Interviewer: How does a small protein grip a surface that mixes acidic side chains, exposed backbone and scattered greasy patches? That is the problem posed by this SiaC family regulatory phosphoprotein domain-containing protein, from unclassified Candidatus Cloacimonadota.

The target sequence is: MEPYILTATKYTPYIELDLNMGTLKIIGDSYPENALELYQPLFTKIDVYFAEKIQILDIYLQIDYLNTSSSKMLIDFFTKLSEYFDKGNQISAIWKYPEDDEDYREQCMMFLEEAHFPYQLVGSAY

The starting minibinder is: NPPRKRRKGKGDMTPGQREKARKELLAILKAVFLRTDDPDILKQAQVFRDAFEDGDLKEFKKQKKIMTPIAERLIAEDAARKAAQ

Computed backbone of the complex, before any changes:
Amino acid sequence: MEPYILTATKYTPYIELDLNMGTLKIIGDSYPENALELYQPLFTKIDVYFAEKIQILDIYLQIDYLNTSSSKMLIDFFTKLSEYFDKGNQISAIWKYPEDDEDYREQCMMFLEEAHFPYQLVGSAY
Amino acid sequence: NPPRKRRKGKGDMTPGQREKARKELLAILKAVFLRTDDPDILKQAQVFRDAFEDGDLKEFKKQKKIMTPIAERLIAEDAARKAAQ
């Protein structure tokens, strides 16, 4: 199974889904004009991944900006991941953010506080 | 429409006004994002968020007046839907 990889652009993040390792990485800013087109192929692959058996997915996020359409997609994604977690899948997330950005830290918590799966929100110097 | 990126340190909000505005913004955005896919509402939410990111207090208050009844309606509709289940 080949990894699903999107290279970063000015407006979209690096995305790497490695289903052999059970890992998802999203790194960079997200402000596309069409967030559905960007994220739907990724979400479809993850839906298939969880469809047949109990799986592991470890999620790494380092996103410095999300426009509102990306934010909506991410909340829907976390809602779906919580449903998979409730069915017994092993899901976790680490979200790194710039440690001096309290506005952004609170925005990250908007997504994470509804999550059913374990997560860490980590301030980092960068 | 070109994508818009966050801007730090601009506008006329004081730190206290910015902290209050941030909490108001995030409560409204969460209510909206959990309850609707409507692209017109999501576009309006982007305008509201942009006003906060710009630090533009006058525009933020204007957008809050637009977004507050939308969020309240969505919350009420969601509560009614769940009560009917």

Designer: The binder lays two helices and an N-terminal loop against that surface. All the structures and binding changes here are computed predictions, not measurements. Each variant carries substitutions in the binder and is compared with the reference, the best design so far.

Interviewer: What does R6I do?

Designer: It is expected to leave affinity about the same. In the binder's loop, Arg6 lies against target Tyr65 and forms a salt bridge with Asp101, while isoleucine finds no lasting partner. Those contacts seem dispensable, and the starting design remains the reference.

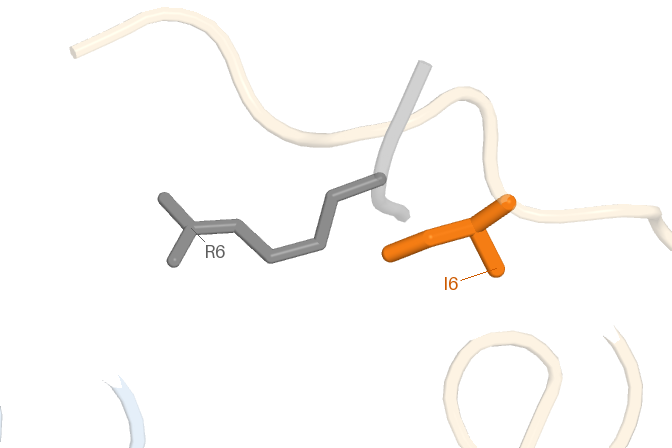
R6I, with the old binder laid onto the new pose, the old side chain gray and the new one orange; target residues, blue in these close-ups, are too distant to appear. Dashes in these pictures mark polar contacts in a single prediction; the text goes by what most predictions agree on, which may be fewer bonds.

Interviewer: And P3I, in the same loop?

Designer: No real change in affinity is predicted. Pro3 rests on target Tyr11, Tyr31 and Glu33, and isoleucine keeps only Tyr31. The loop apparently tolerates a smaller footprint, but the substitution is not kept.

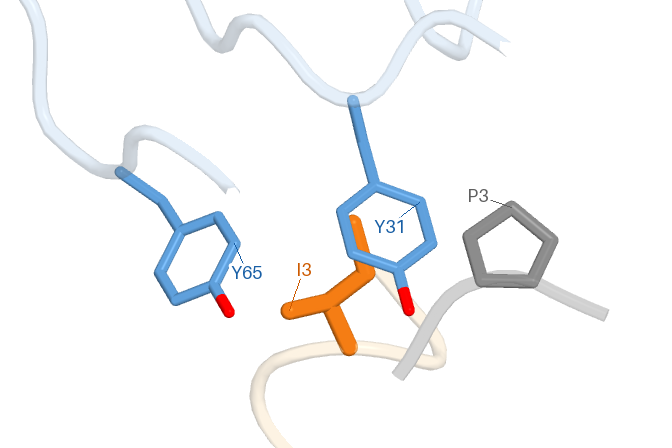
P3I near target Tyr31 and Tyr65, with the old binder laid onto the new pose.

Interviewer: How does R4H+L42I fare?

Designer: This pair is expected to enhance affinity and becomes the reference. His4 packs against target Tyr65, replacing a backbone hydrogen bond. On the second helix, Ile42 still leans on target Lys72 but drops the backbone bond to Thr68. Binder Arg49 gains hydrogen bonds to target Thr68 and the Asn67 backbone. A subtle reseating of the helix may help, though neither substitution can take the credit alone.

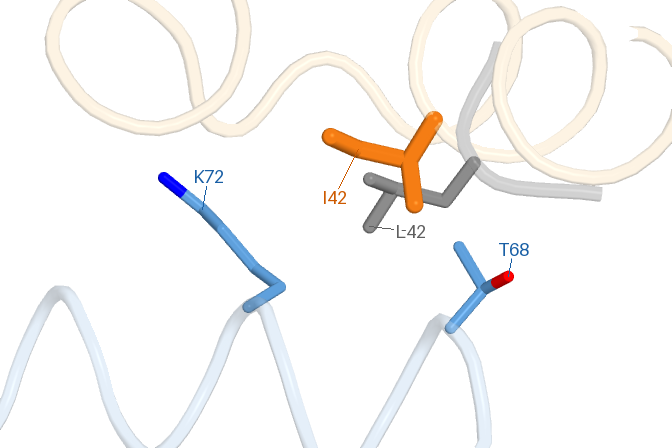
L42I beside target Thr68 and Lys72.

Interviewer: What about F33L+I42E+R49D+F52M?

Designer: Expected affinity falls sharply. Arg49's hydrogen bonds to the target's Leu66 and Asn67 backbone, Thr68, Ser71 and Gln107 give way to an aspartate bond with Tyr65. Leu33 covers less of the target than phenylalanine, Glu42 stays against Lys72, and Met52 drifts clear of Asp103. Adding acids opposite an acidic surface is a plausible cost, but the effects are entangled.

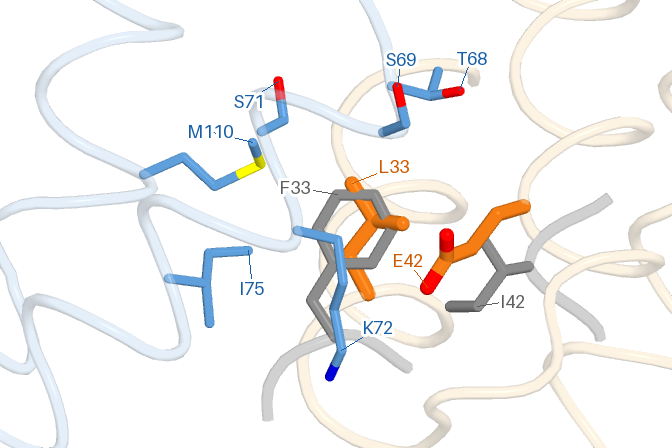
F33L and I42E with target Thr68, Ser69, Ser71, Lys72, Ile75 and Met110.

Interviewer: What happens with P3V+R18H+K30R+T36Q?

Designer: It is expected to reduce affinity greatly. Val3 loses touch with the target's tyrosines, and His18 trades a salt bridge to target Asp103 for a hydrogen bond and packing. Arg30 keeps the bridges to target Glu113 and Glu114, and Gln36 keeps the backbone bond to Lys72. Losing the charge at 18 may matter, but the contacts hardly explain so large a drop.

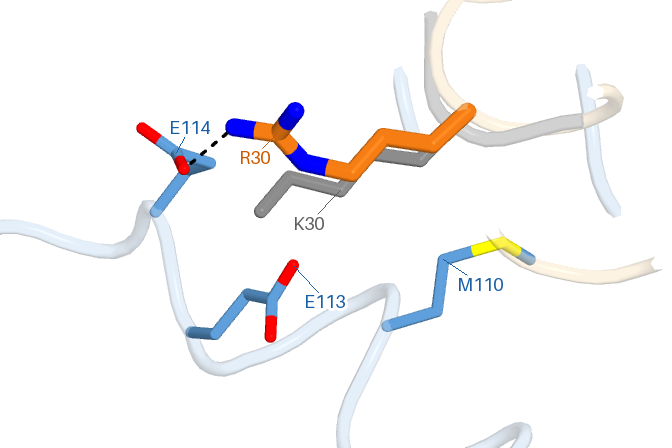
K30R facing target Met110, Glu113 and Glu114.

Interviewer: And D50N by itself?

Designer: Predicted affinity is essentially unchanged, so the reference stays. Neither side chain at this second-helix position holds on to the target, so removing the charge seems to matter little.

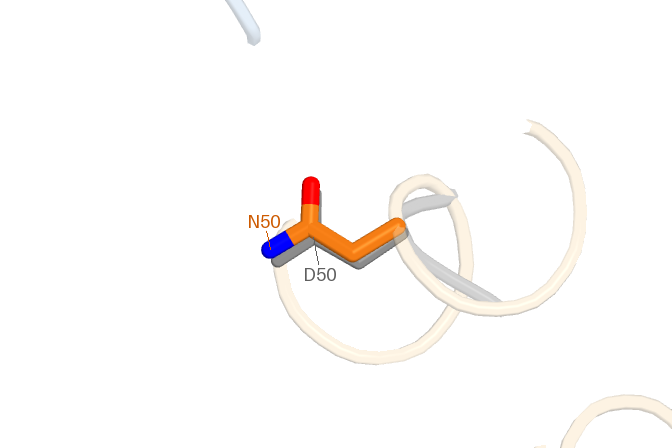
D50N, with no target residue close enough to be drawn.

Interviewer: Where does P3K+R22Y+K23W+Q46Y lead?

Designer: To a steep expected loss of affinity, with no reliable placement of the binder. In the reference, Arg22 pairs with target Asp103 and Glu106, Lys23 with Glu106, and Gln46 rests on Thr68. Large aromatics there remove positive charge and might crowd the interface, while Lys3 alters the loop, but their contacts cannot be read.

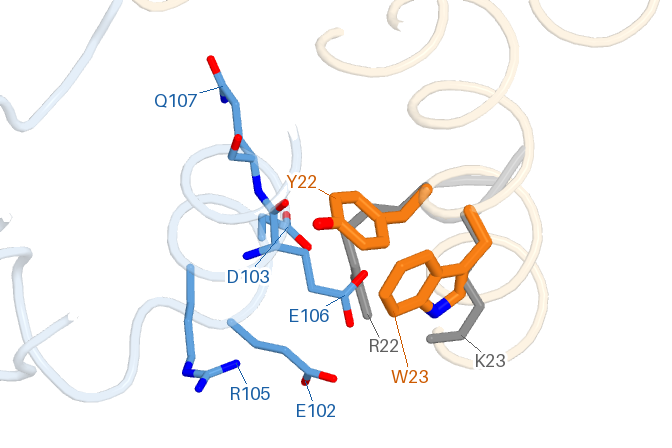
R22Y and K23W near target Asp103 and Glu106, with the variant laid onto the earlier design's pose.

Interviewer: What about R22S+L26Y?

Designer: Affinity is expected to hold about level. On the first helix, Ser22 gives up the salt bridges to target Asp103 and Glu106. Tyr26 keeps leucine's contacts with Glu106 and Gln107 and extends to Met110. Extra packing may offset the lost charge pairs, or those pairs may be worth little. The reference stands.

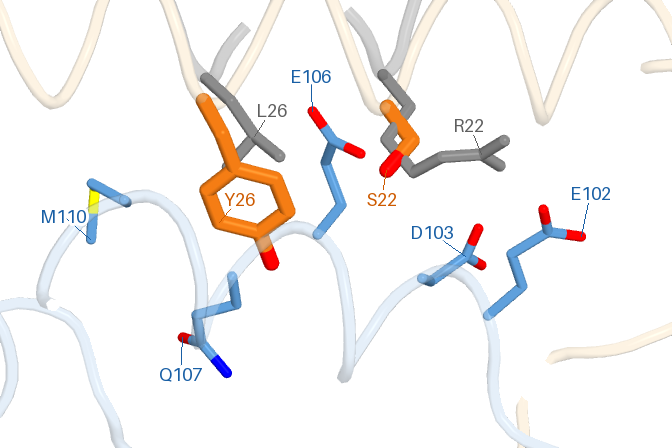
L26Y and R22S beside target Asp103, Glu106, Gln107 and Met110.

Interviewer: And P3D+R22S+F33Y+L34T?

Designer: This is expected to reduce affinity severely, and the complex has no dependable structure. In the reference, Phe33 lies among target Thr68, Ser71, Lys72, Ile75 and Met110, with Leu34 also on Ile75. Hydroxyl groups may suit that greasy spot poorly. Ser22 is tolerated in the previous variant, so it is a weaker suspect, while Asp3 cannot be excluded.

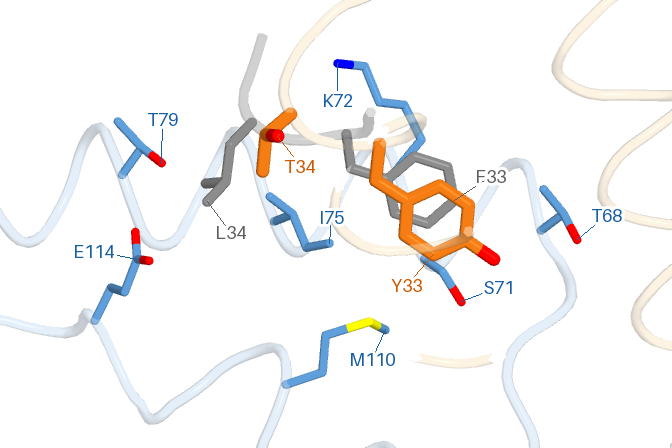
F33Y and L34T near target Ser71, Lys72, Ile75 and Met110.

Interviewer: What does L29I do?

Designer: It makes no appreciable difference to predicted affinity and is not kept. Ile29 settles against target Met110, which leucine only grazes, but binder Phe33 loses its own contact there. That looks like an even exchange.

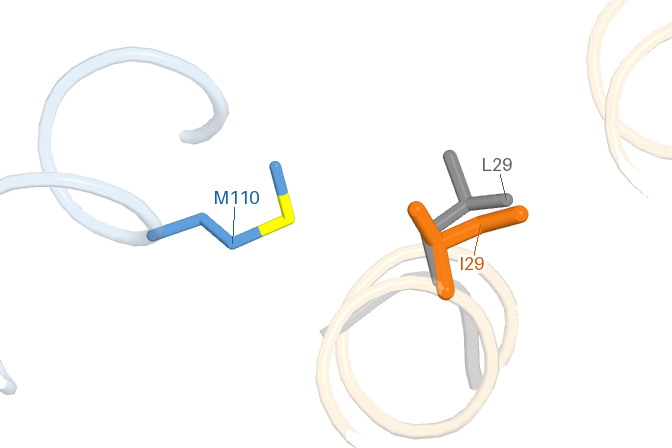
L29I next to target Met110.

Interviewer: How about R22I+L34Q+Q46N+R49H?

Designer: A large reduction in affinity is expected. His49 merely skims the region where arginine makes its hydrogen bonds. Ile22 touches target Asp103 and Glu106 without pairing charges, Gln34 leaves target Ile75 to bond with Glu114, and Asn46 hydrogen-bonds to Thr68. Lost reach at 49 and lost hydrophobic cover at 34 could both contribute.

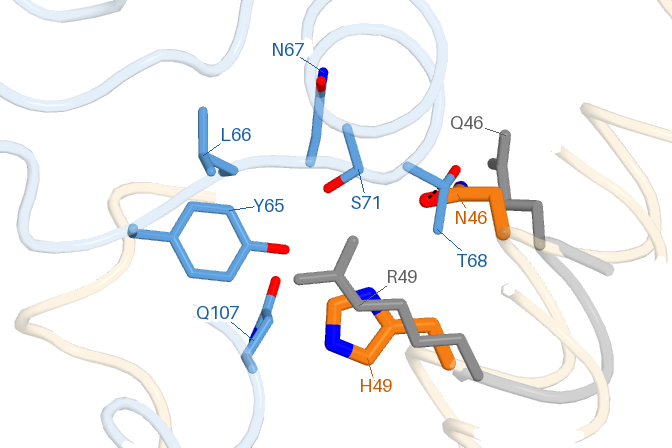
R49H and Q46N with target Tyr65, Leu66, Asn67, Thr68, Ser71 and Gln107.

Interviewer: And P3L+K30M+D37W+I42D?

Designer: Predicted affinity drops steeply, and the binder's position becomes uncertain. Besides changing the loop, this removes the charges that pair Lys30 with target Glu113 and Glu114, and Asp37 with target Lys72. It also makes Ile42, which lies against that lysine, acidic. Any of these could be responsible.

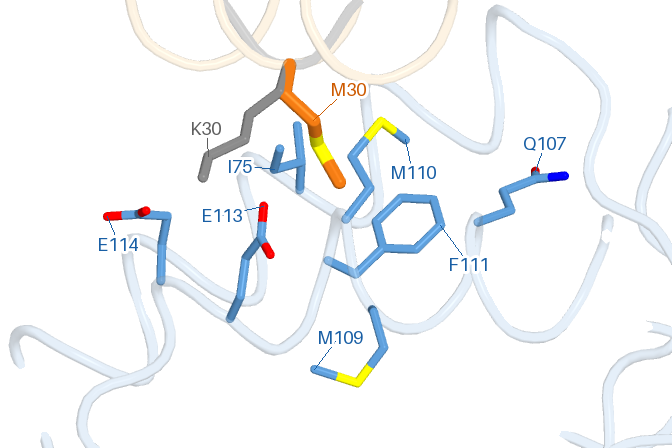
K30M near target Met110, Glu113 and Glu114, with the variant laid onto the earlier design's pose.

Interviewer: What comes of N1I+H4Y+R18K+K23H?

Designer: It is expected to reduce affinity. Ile1 picks up target Tyr11 and Tyr4 stays on Tyr65. On the first helix, though, Lys18 scarcely reaches target Asp103, and His23 offers Glu106 a hydrogen bond instead of a salt bridge. Binder Arg49 also loses bonds to target Asn67 and Thr68. The loop's added packing seems not to cover the polar losses.

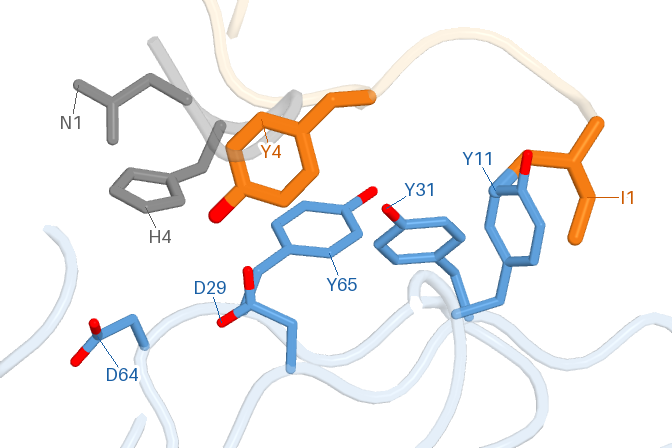
H4Y and N1I near target Tyr11, Tyr31 and Tyr65, with the old binder laid onto the new pose.

Interviewer: What about F33L+T36S+P39Q+E53L?

Designer: Enhanced affinity is expected, making this the reference. Leu33 sits against target Ser71, Lys72 and Ile75, and both it and Ser36 retain backbone bonds to Lys72. Gln39 has no stable partner, and Leu53 only brushes target Tyr65. Binder Ile42 now also packs against target Thr68 and Ser69, perhaps reflecting a closer fit. F33L appears in an unfavorable variant too, so the gain belongs to the combination.

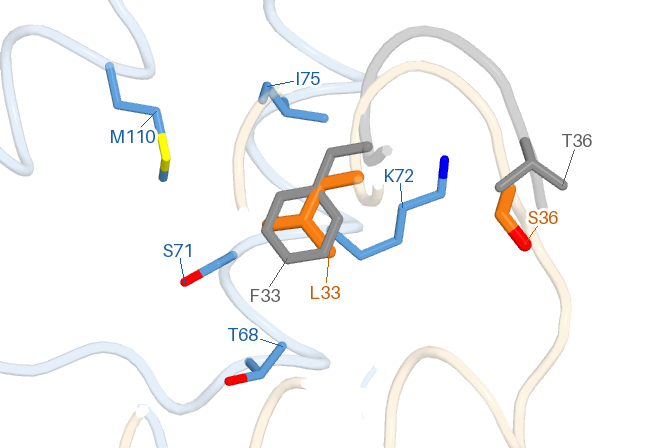
F33L and T36S with target Thr68, Ser71, Lys72, Ile75 and Met110.

Interviewer: And R49Y on that background?

Designer: It is expected to enhance affinity and is carried forward. Arginine here bonds to the target's Leu66 backbone and Gln107. Tyrosine keeps a hydrogen bond to Gln107 and packs against Tyr65, Thr68 and Gln107. Binder Ile42, Ala45 and Gln46 gain contacts with target Thr68 or Tyr65 as well. Filling this space while still offering a polar group probably helps seat the second helix.

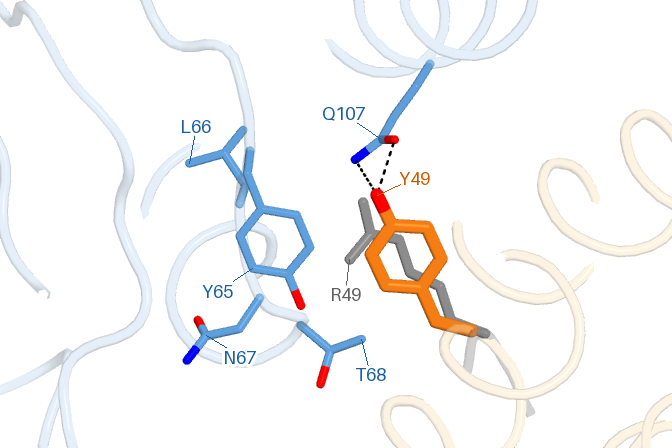
R49Y among target Tyr65, Leu66, Asn67, Thr68 and Gln107.

Interviewer: What does P2R+Y49Q do?

Designer: Expected affinity stays roughly where it is, as does the reference. Arg2, like proline, only grazes target Tyr65. Gln49 packs against target Thr68 and bonds to the Leu66 backbone. So a ring seems optional at 49, where a neutral hydrogen-bonding side chain that fits against Thr68 may suffice.

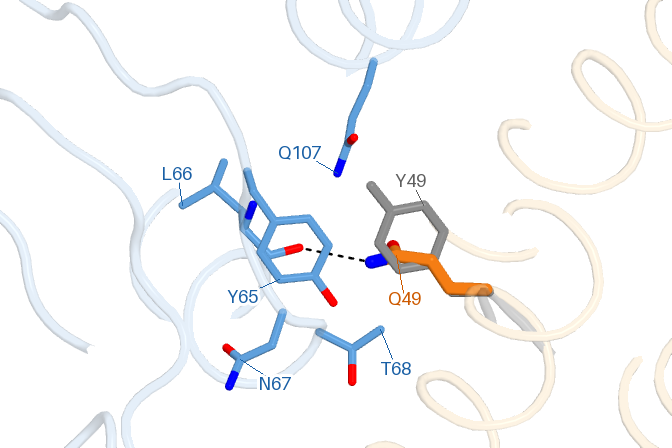
Y49Q with target Tyr65, Leu66, Asn67, Thr68 and Gln107.

Interviewer: How does K5A+R22S+D37T+F52P fare?

Designer: It is expected to reduce affinity markedly. Ala5 gives up only a marginal contact, but Ser22 loses the salt bridges to target Asp103 and Glu106, and Thr37 the one to Lys72. Pro52 abandons target Asp103 and may distort the second helix. Binder Arg18 loses its bridge to Asp103 too, so the damage looks widespread.

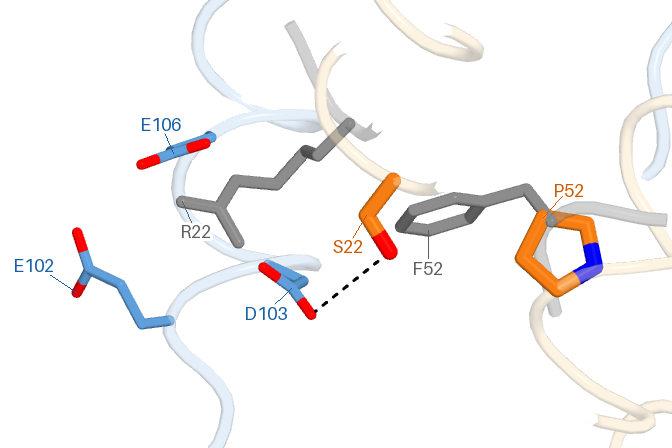
R22S and F52P near target Glu102, Asp103 and Glu106.

Interviewer: And L29K+L33V+D50L+F52M?

Designer: Far lower affinity is predicted, without a trustworthy bound arrangement. Lys29 puts a charge where leucine borders target Met110, valine may be too short to reach Ile75 from 33, and Met52 removes the ring lying on Asp103. Leu50 replaces a peripheral residue. These explanations remain guesses.

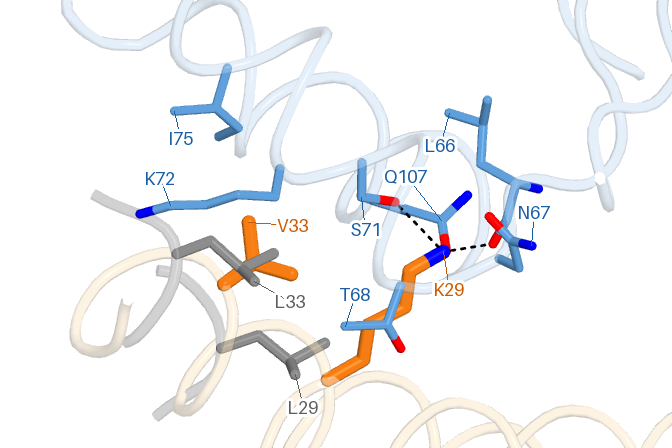
L33V and L29K near target Thr68, Ser71, Lys72 and Ile75.

Interviewer: What about R35F+F52W?

Designer: Affinity is expected to be little affected. Phe35 loses arginine's glancing contact with target Lys72, while Trp52 lies on target Asp103 as phenylalanine does. The larger ring fits without evident benefit, so the reference is retained.

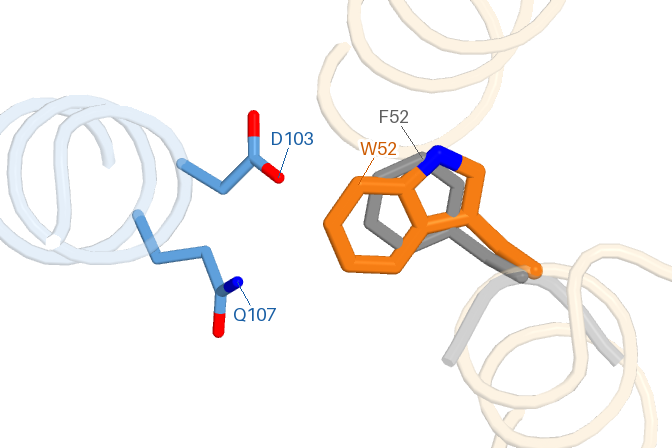
F52W beside target Asp103 and Gln107.

Interviewer: Which design comes out best overall?

Designer: The one carrying R4H+F33L+T36S+P39Q+L42I+R49Y+E53L. It is expected to enhance affinity greatly over the start, and its interface is modelled with confidence.

Its sequence is: NPPHKRRKGKGDMTPGQREKARKELLAILKAVLLRSDDQDIIKQAQVFYDAFLDGDLKEFKKQKKIMTPIAERLIAEDAARKAAQ

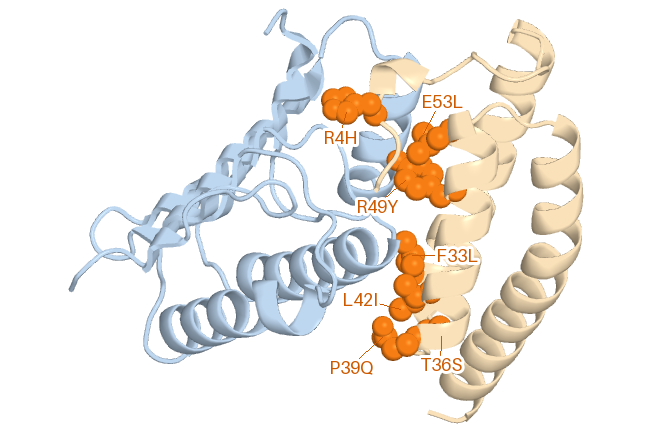
The whole final complex, with the target pale blue, the binder pale orange and side chains that differ from the start as orange spheres.

Interviewer: So what does this target want from a binder?

Designer: The predictions favor a close fit around target Thr68, supplied by binder Ile42, Ala45, Gln46 and a neutral hydrogen-bonding residue at 49. Tyrosine has the clearest support there, and glutamine looks comparable. They also favor hydrophobic side chains at 33 and 34 over target Ile75, with backbone bonds from 33 and 36 and an aspartate at 37 holding target Lys72.

Along the first helix, Arg18, Arg22 and Lys30 complement target Asp103, Glu106, Glu113 and Glu114, although Arg22 can go when Tyr26 is present. Position 26 suits a bulky side chain over target Glu106 and Gln107, and 52 an aromatic ring against Asp103. Changes at binder positions 3, 6 and 50 alone offer little.

The predictions discourage acids at 42, aspartate or histidine at 49, polar residues at 34, proline at 52 and removing several salt bridges together. Those warnings all come from combined substitutions, so each is tentative.